The target was a phage XkdN-like protein, possibly a single domain of it: MKNITVEMLLENSKKIEKKDTVKVKVEELNGAVLELEVLNRMEILDILSSNSTDKDSELIYTAGKIFKDEKLITKLGCQMNPIEVVPKVLSQSTIVNISELLMKKAGWNEKFTVEEVVEEIKN

The starting binder was a 92-residue minibinder: SEEEEERREEIKRRLEELYEEFELSLEGGGEPDEEDAEIFSRLISKIVRSFDSIEALELFLEGFEKFIKENPDATAFDAILAAYKEARAARQ

Co-folded model of the target and the binder:
């Protein structure tokens, strides 16, 4: 057992800065792969508490870099509300299924634990 | 309507009561405190106002309560997600 070092913290900081992603095979698009950022719990809650009428599409738009492509948005006429790109390119059932996956991934799945070290034993 | 606003306030208060009654934590891993309760209260106020229909909001409350009763270690975050899924399913 060794004490934590600055080098350990700096190395771990790089892992934390790296945003997790998930890849989803989309049957509607013949099994093509969609890459999405894993949203944290506060990002999910912010979207759920928004005034958006389509929170599922907002989750997907936020997580998916491909939906922010300016040519895609322009071609679909969504400049005033870019989130609308999502329901224009994905069916509602696909949107719900991806939204539920993003919510599940944001759930508490902590694999790392902390434990108190007790070094002394009274005789 | 005025009746709908009164019901929204009632549902908000019931959600706050459930949070306190079941001693929930917002995200887990921490100790419940007054700051977390205030954060929950502000969050749930926004969520309650975000629903277009009282019917969906009633199902949100039902889903929230059912989830925390069935899952004694649940966080408020998990309960909100379960409640949202319940409310969305009814609107389809």
């Amino acid at each position: 057992m060794k004490n934590i070092t600055v080098e350990m913290l700096l190395e771990n900081s790089k892992k934390i800065e790296k945003k997790d992603t998930v890849k989803v095979k989309v049957e509607e698009l013949n099994g093509a792969v969609l890459e999405l950022e894993v949203l944290n719990r506060m990002e999910i809650l912010d979207i759920l508490s928004s005034n958006s009428t389509d929170k599922d599409s907002e989750l997907i738009y936020t997580a998916g870099k491909i939906f922010k492509d300016e040519k895609l948005i322009t071609k679909l006429g969504c400049q005033m509300n870019p989130i609308e790109v999502v329901p224009k390119v994905l069916s509602q059932s696909t949107i719900v299924n991806i939204s539920e996956l993003l919510m599940k991934k944001a759930g508490w799945n902590e694999k790392f634990t902390v434990e108190e070290v007790v070094e002394e034993i009274k005789n | 309507s005025e009746e709908e606003e009164e019901r929204r306030e009632e549902i908000k208060r019931r959600l706050e009561e459930l949070y306190e009654e079941f001693e929930l934590s917002l995200e887990g891993g921490g100790e419940p405190d007054e700051e977390d309760a205030e954060i929950f209260s502000r969050l749930i106020s926004k969520i309650v106002r975000s629903f277009d229909s009282i019917e969906a909001l009633e199902l949100f409350l039902e889903g929230f309560e059912k989830f925390i009763k069935e899952n004694p270690d649940a966080t408020a975050f998990d309960a909100i997600l379960a409640a949202y899924k319940e409310a969305r399913a009814a609107r389809q």

The site was largely helical. One stretch of the target ran from Arg41 past Leu45 and Ser49 to Lys55 and Asp56, and another carried Val96, Glu100 and Met103. The binder met them mainly with its second and fourth helices. All structures here were modelled, and every verdict on binding is a prediction drawn from them, not a measurement. Each variant was made from the baseline, the best design up to that point.

The first variant was E27Q/Q92E. The binder's Glu27 made a backbone hydrogen bond with target Arg41, while its Gln92 grazed target Val96. The pair was predicted to be about neutral for binding and was not kept. Gln27 retained the bond, as a backbone interaction would allow, and Glu92 found no lasting partner.

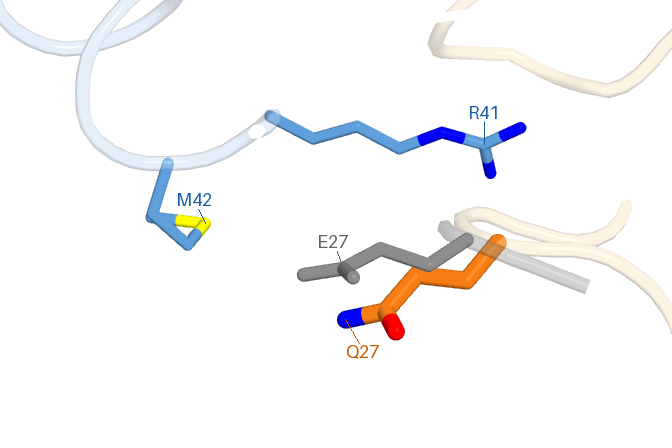
E27Q beside target Arg41 and Met42, with the old side chain gray, the new one orange and target residues blue. These views use one predicted model apiece and draw its polar contacts as dashes; the discussion ignores those that don't recur across predictions.

I47R/I80K/R88Y replaced isoleucines resting on target Ser49 and Leu45, and an arginine that formed salt bridges with target Asp56 and Glu100 and touched Val96. Its predicted affinity was far lower than the baseline's. No reliable binding arrangement emerged. Putting lysine against a leucine and removing the salt bridges were both plausible costs, but their shares could not be separated.

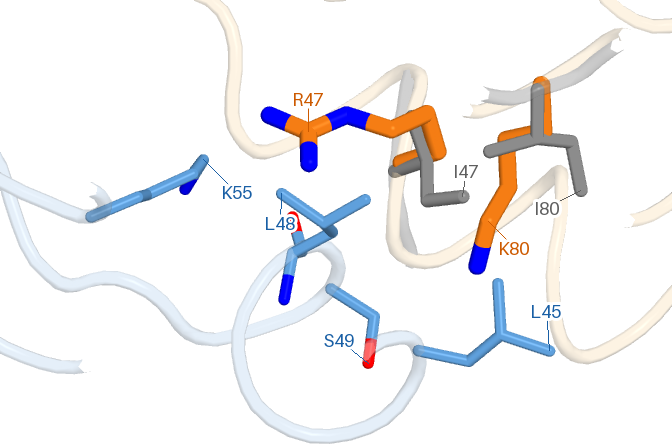
I47R and I80K, overlaid on the baseline's pose, near target Leu45, Leu48, Ser49 and Lys55.

F77A removed a binder ring that lay against target Arg41, Leu45 and Ala106. The complex seemed far more loosely bound, and the model could no longer place the binder with confidence. This change came alone, so position 77 clearly mattered to the prediction. Alanine's methyl group probably left a hydrophobic hollow unfilled.

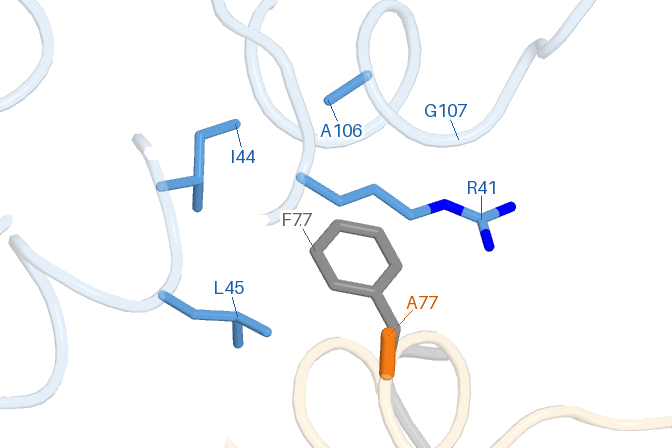
F77A among target Arg41, Ile44, Leu45, Ala106 and Gly107.

I47L/F77W/I80K altered the same ring, along with the isoleucines facing target Ser49 and Leu45. The computed call was that binding fell sharply, and the pose became uncertain. Tryptophan may have been too bulky, but the lysine facing target Leu45 was equally suspect.

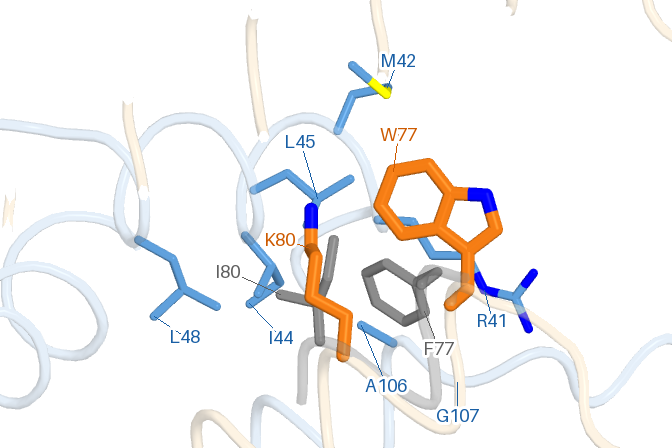
F77W and I80K, overlaid on the baseline's pose, with target residues including Arg41, Ile44 and Leu45.

In S50E/F77I/L81Y, the binder's Ser50 had skimmed target residues 48 to 50 and Lys55, Phe77 had covered the Leu45 patch, and Leu81 had touched target Met103. The set amounted to a large downgrade in predicted binding, with no dependable pose. Losing the flat ring at 77 or crowding position 81 might each explain it.

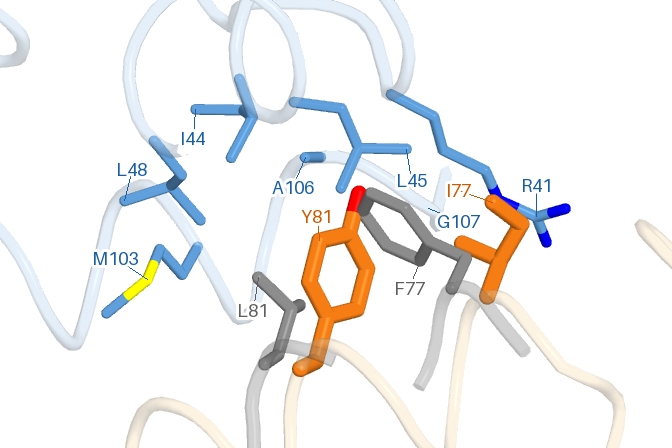
L81Y and F77I with target residues including Leu45, Leu48 and Met103.

L43Y/R88S replaced a leucine touching target Leu45 and the arginine bridging target Asp56 and Glu100. The complex was expected to form about as readily as before, so the baseline stayed. Tyr43 reached across target Met42, Leu45 and Asp46 and hydrogen-bonded to Asp46, whereas Ser88 lost touch with the target. A gain at one position may have offset a loss at the other.

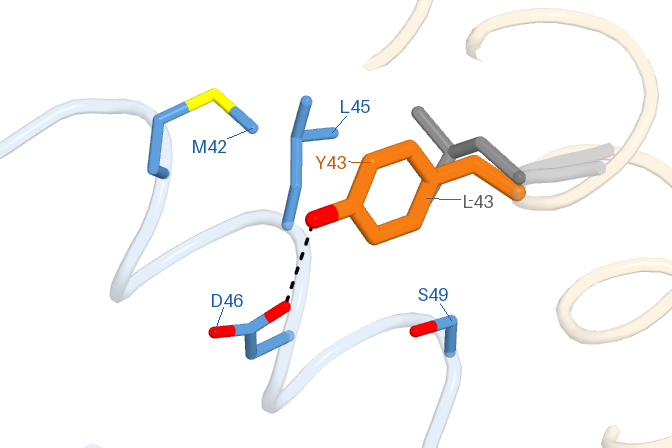
L43Y beside target Met42, Leu45, Asp46 and Ser49.

I47Q/R88E changed the isoleucine on target Ser49 and that same bridging arginine. It was likely to be highly detrimental to binding, and no trustworthy pose was found. Glutamate would put a negative charge beside target Asp56 and Glu100, making repulsion a reasonable guess, though Gln47 may have contributed.

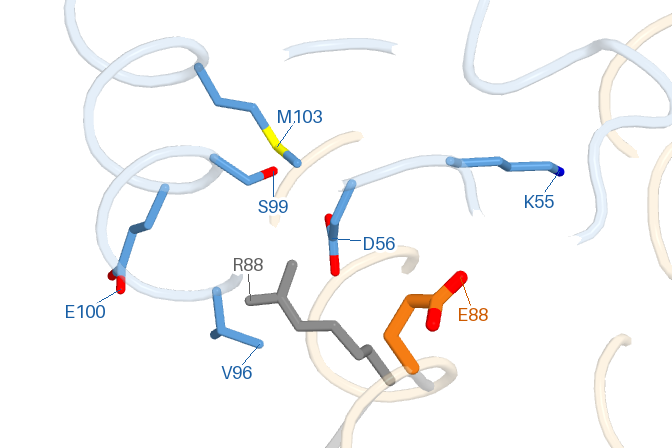
R88E with target residues including Lys55, Asp56 and Glu100.

L81I/A89R changed the leucine on target Met103 and an alanine with no steady partner. Its modelled affinity was higher, and it became the baseline. Ile81 still touched Met103, and Arg89 made no lasting contact with the target. The contacts therefore did not explain the gain, and neither change could claim it alone.

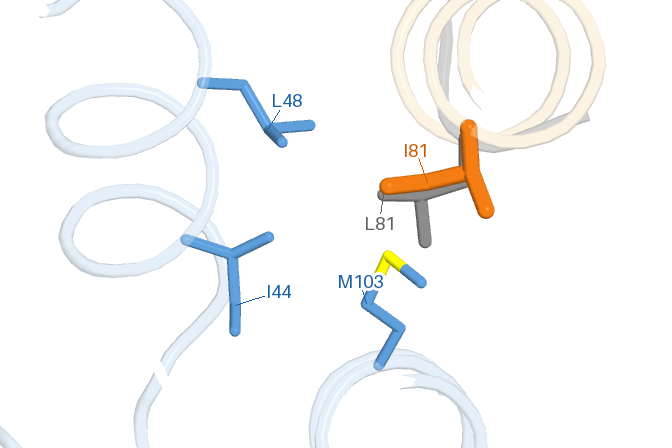
L81I beside target Ile44, Leu48 and Met103.

I47T put a smaller, polar side chain where isoleucine had leaned on target Ser49. The modelled complex seemed just as tightly bound, and the change was left behind. Thr47 only brushed the serine, suggesting that close packing here contributed little. Threonine also shares isoleucine's branched shape, which may have eased the swap.

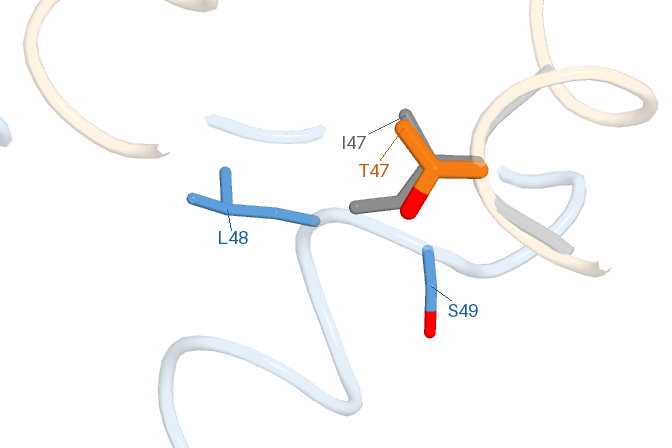
I47T beside target Leu48 and Ser49.

Y84M/R91L came next. The binder's Tyr84 lay against target Leu48, Lys55 and Asp56 and hydrogen-bonded to Asp56, while its Arg91 bonded to the backbone of target Thr53. The prediction put binding steeply down, without a settled pose. Neither new side chain could supply those hydrogen bonds, a likely cost that could not be assigned to just one of them.

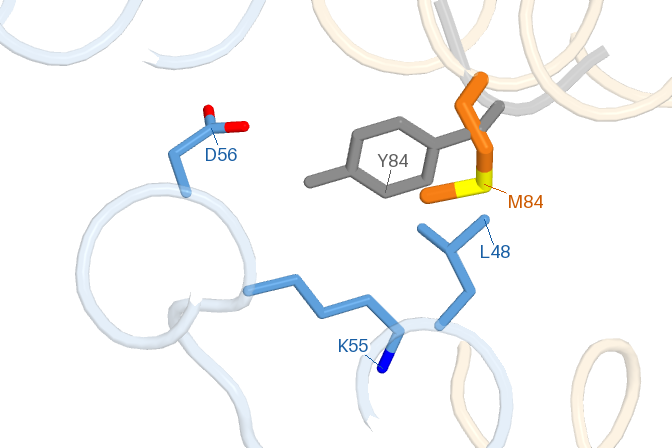
Y84M among target Leu48, Lys55 and Asp56.

R88S, now alone, removed the arginine paired with target Asp56 and Glu100. It was a major downgrade for predicted binding, and the binder's placement became unreliable. The salt bridges apparently mattered greatly in this baseline. The same serine had been tolerated in L43Y/R88S, perhaps because tyrosine compensated, although that variant also came from an earlier baseline.

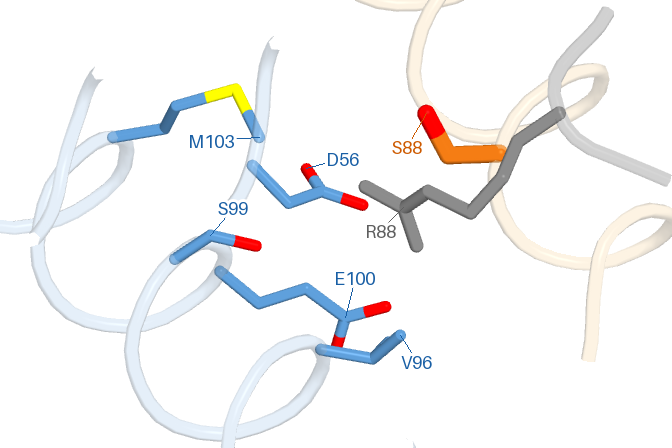
R88S with target Asp56, Val96, Ser99, Glu100 and Met103.

L43F/I80M/Y84D replaced the binder's leucine and isoleucine on target Leu45, plus the tyrosine bonded to target Asp56. The complex was expected to form much less readily, and no convincing pose remained. Aspartate at 84 would give up the ring and set like charges together, making it a natural suspect, though it was not isolated.

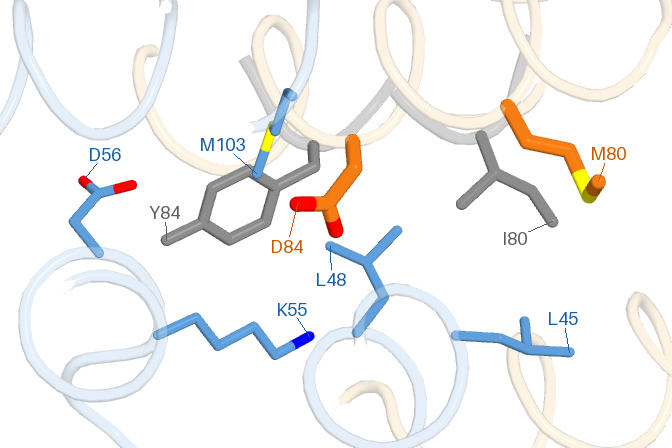
Y84D and I80M with target Leu45, Leu48, Lys55, Asp56 and Met103.

S50N changed a binder serine that, in this baseline, hydrogen-bonded to target Lys55. It was predicted to be beneficial for binding and was carried forward. Asn50 bonded instead to the backbone of target Ser49 and lay against the target's Ser50 and Asn51. Its longer amide side chain probably suited this polar loop better. Elsewhere, binder Ile39 met target Met42 and binder Arg88 nestled against target Glu100, while binder Arg91 lost its bond to target Thr53.

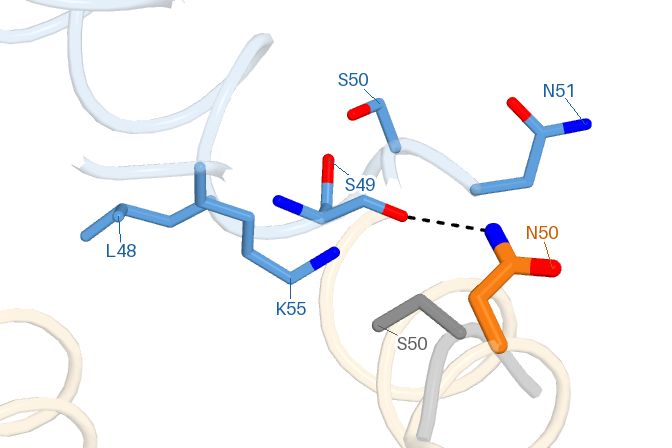
S50N beside target Leu48, Ser49, Ser50, Asn51 and Lys55.

L43Y, this time alone, replaced the leucine touching target Leu45. Its computed affinity exceeded the baseline's, and it was adopted. Tyr43 again spanned target Met42, Leu45 and Asp46, with a hydrogen bond to Asp46. A ring tipped with a hydroxyl plausibly suited a hydrophobic patch edged by an acid. The binder's Leu26 and Glu27 also engaged target Met42 and Arg41, respectively, as its Ile39 let go of Met42.

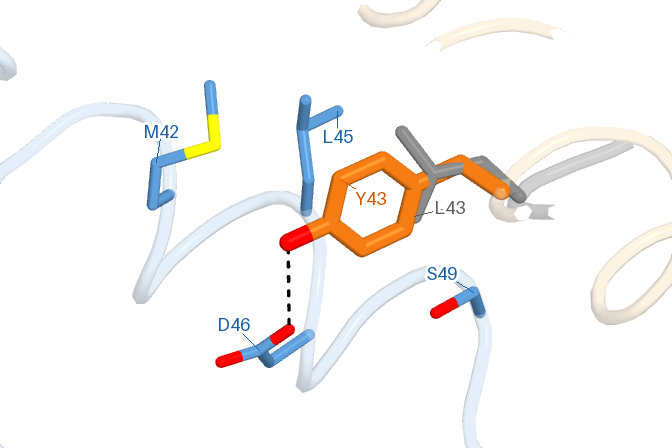
L43Y with target Met42, Leu45, Asp46 and Ser49.

K85Q neutralized a binder lysine lying against target Glu100. The modelled complex seemed more loosely bound, so lysine stayed. Gln85 only grazed target Glu100 and Met103. A new salt bridge appeared between binder Asp78 and target Arg41, but binder Glu27 and Tyr84 loosened against target Arg41 and Asp56. Positive charge near Glu100 probably helped even without a defined salt bridge.

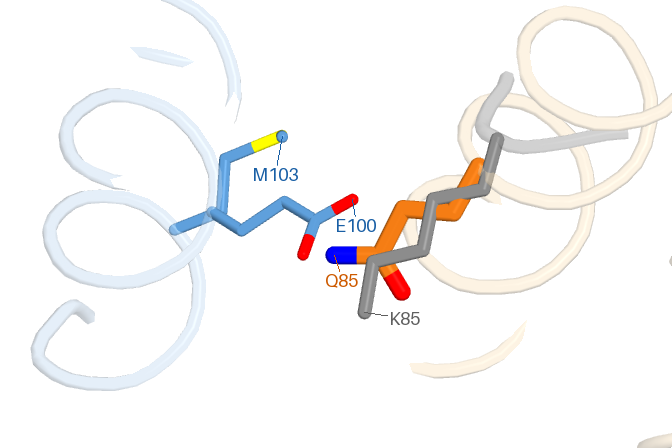
K85Q beside target Glu100 and Met103.

K46R/A74K/F77Y changed a lysine on target Ser49, a loop alanine without steady contacts, and the ring then resting on target Arg41, Ile44 and Leu45. The computed call was that binding went up, and the set entered the baseline. Arg46 added a salt bridge to target Asp46 and a hydrogen bond to Ser49. Tyr77 kept the ring's contacts and bonded to the backbone of target Met103, while Lys74 had no steady partner. Binder Glu27 moved from target Arg41 to Trp108, and binder Ile39 replaced Leu26 on target Met42. The added polar bonds plausibly helped, but no single change could be credited.

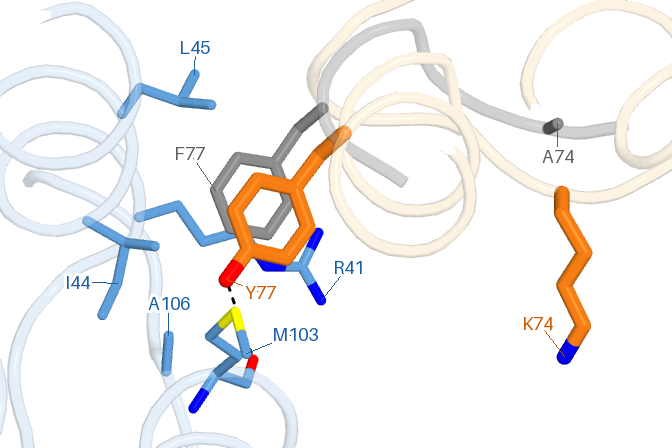
F77Y and A74K with target Arg41, Ile44, Leu45, Met103 and Ala106.

R46P replaced the arginine bonded to target Asp46 and Ser49. It came out as a severe downgrade in predicted binding. Pro46 still touched Ser49, but the salt bridge and hydrogen bond were gone. Proline also lacks the backbone NH that a helix needs, so it may have distorted the binder's second helix.

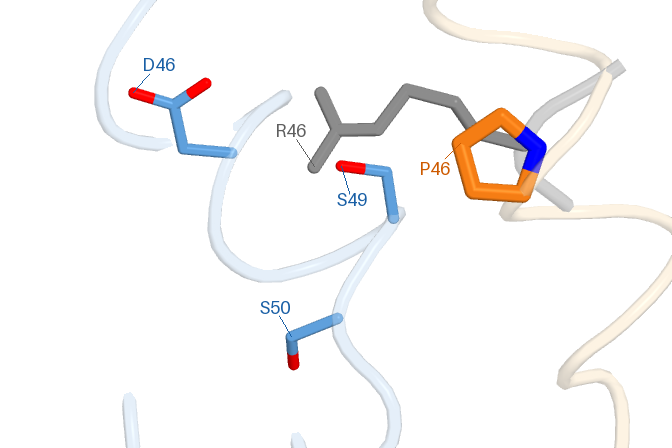
R46P beside target Asp46, Ser49 and Ser50.

Y43L restored leucine where tyrosine had spanned target Met42, Leu45 and Asp46. The complex was expected to form about as readily, and the baseline kept tyrosine. Leu43 touched only Leu45. The earlier advantage of tyrosine thus seemed to depend on context, perhaps because binder Arg46 now engaged target Asp46 as well.

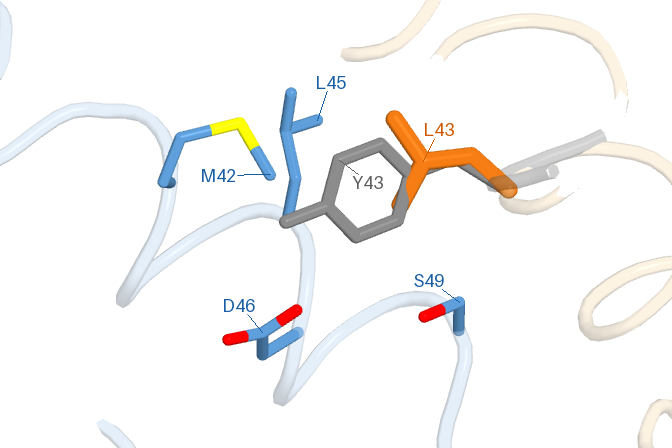
Y43L with target Met42, Leu45, Asp46 and Ser49.

The best design overall carried L43Y/K46R/S50N/A74K/F77Y/L81I/A89R. It had a confidently modelled interface and was predicted to bind far better than the start: SEEEEERREEIKRRLEELYEEFELSLEGGGEPDEEDAEIFSRYISRIVRNFDSIEALELFLEGFEKFIKENPDKTAYDAIIAAYKEARRARQ

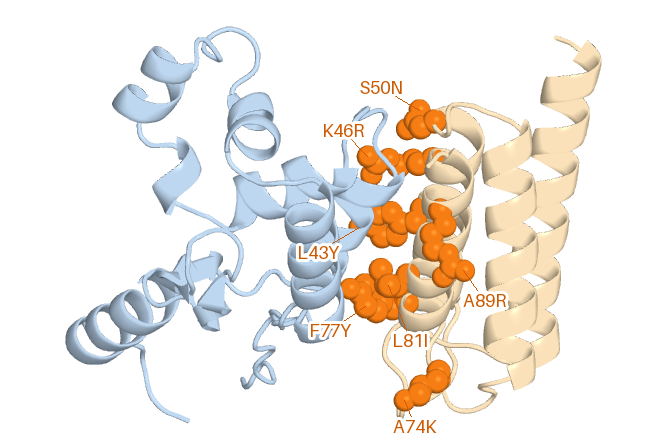
The final complex, with the target pale blue, the binder pale orange and side chains that differ from the start as orange spheres.

The predictions favored a hydrophobic center bordered by well-matched polar groups. The binder's center had phenylalanine or tyrosine at 77 over target Ile44 and Leu45, isoleucine at 80 on Leu45, and isoleucine or leucine at 81 on Met103. Binder Tyr84 joined hydrophobic contact with a bond to target Asp56, although positions 80 and 84 were only ever changed alongside others.

Around that center, the models favored positive side chains facing the target's acids: binder Arg88 toward Asp56 and Glu100, Lys85 toward Glu100, and Arg46, adopted as part of a set, toward Asp46. Asparagine at binder position 50 suited the target's polar loop, tyrosine at 43 helped in some settings, and 47 tolerated threonine. The predictions argued against shrinking 77 to alanine, removing the charge at 85 or 88, and placing proline at 46. Less directly, they discouraged lysine at 80 and acids at 84 or 88.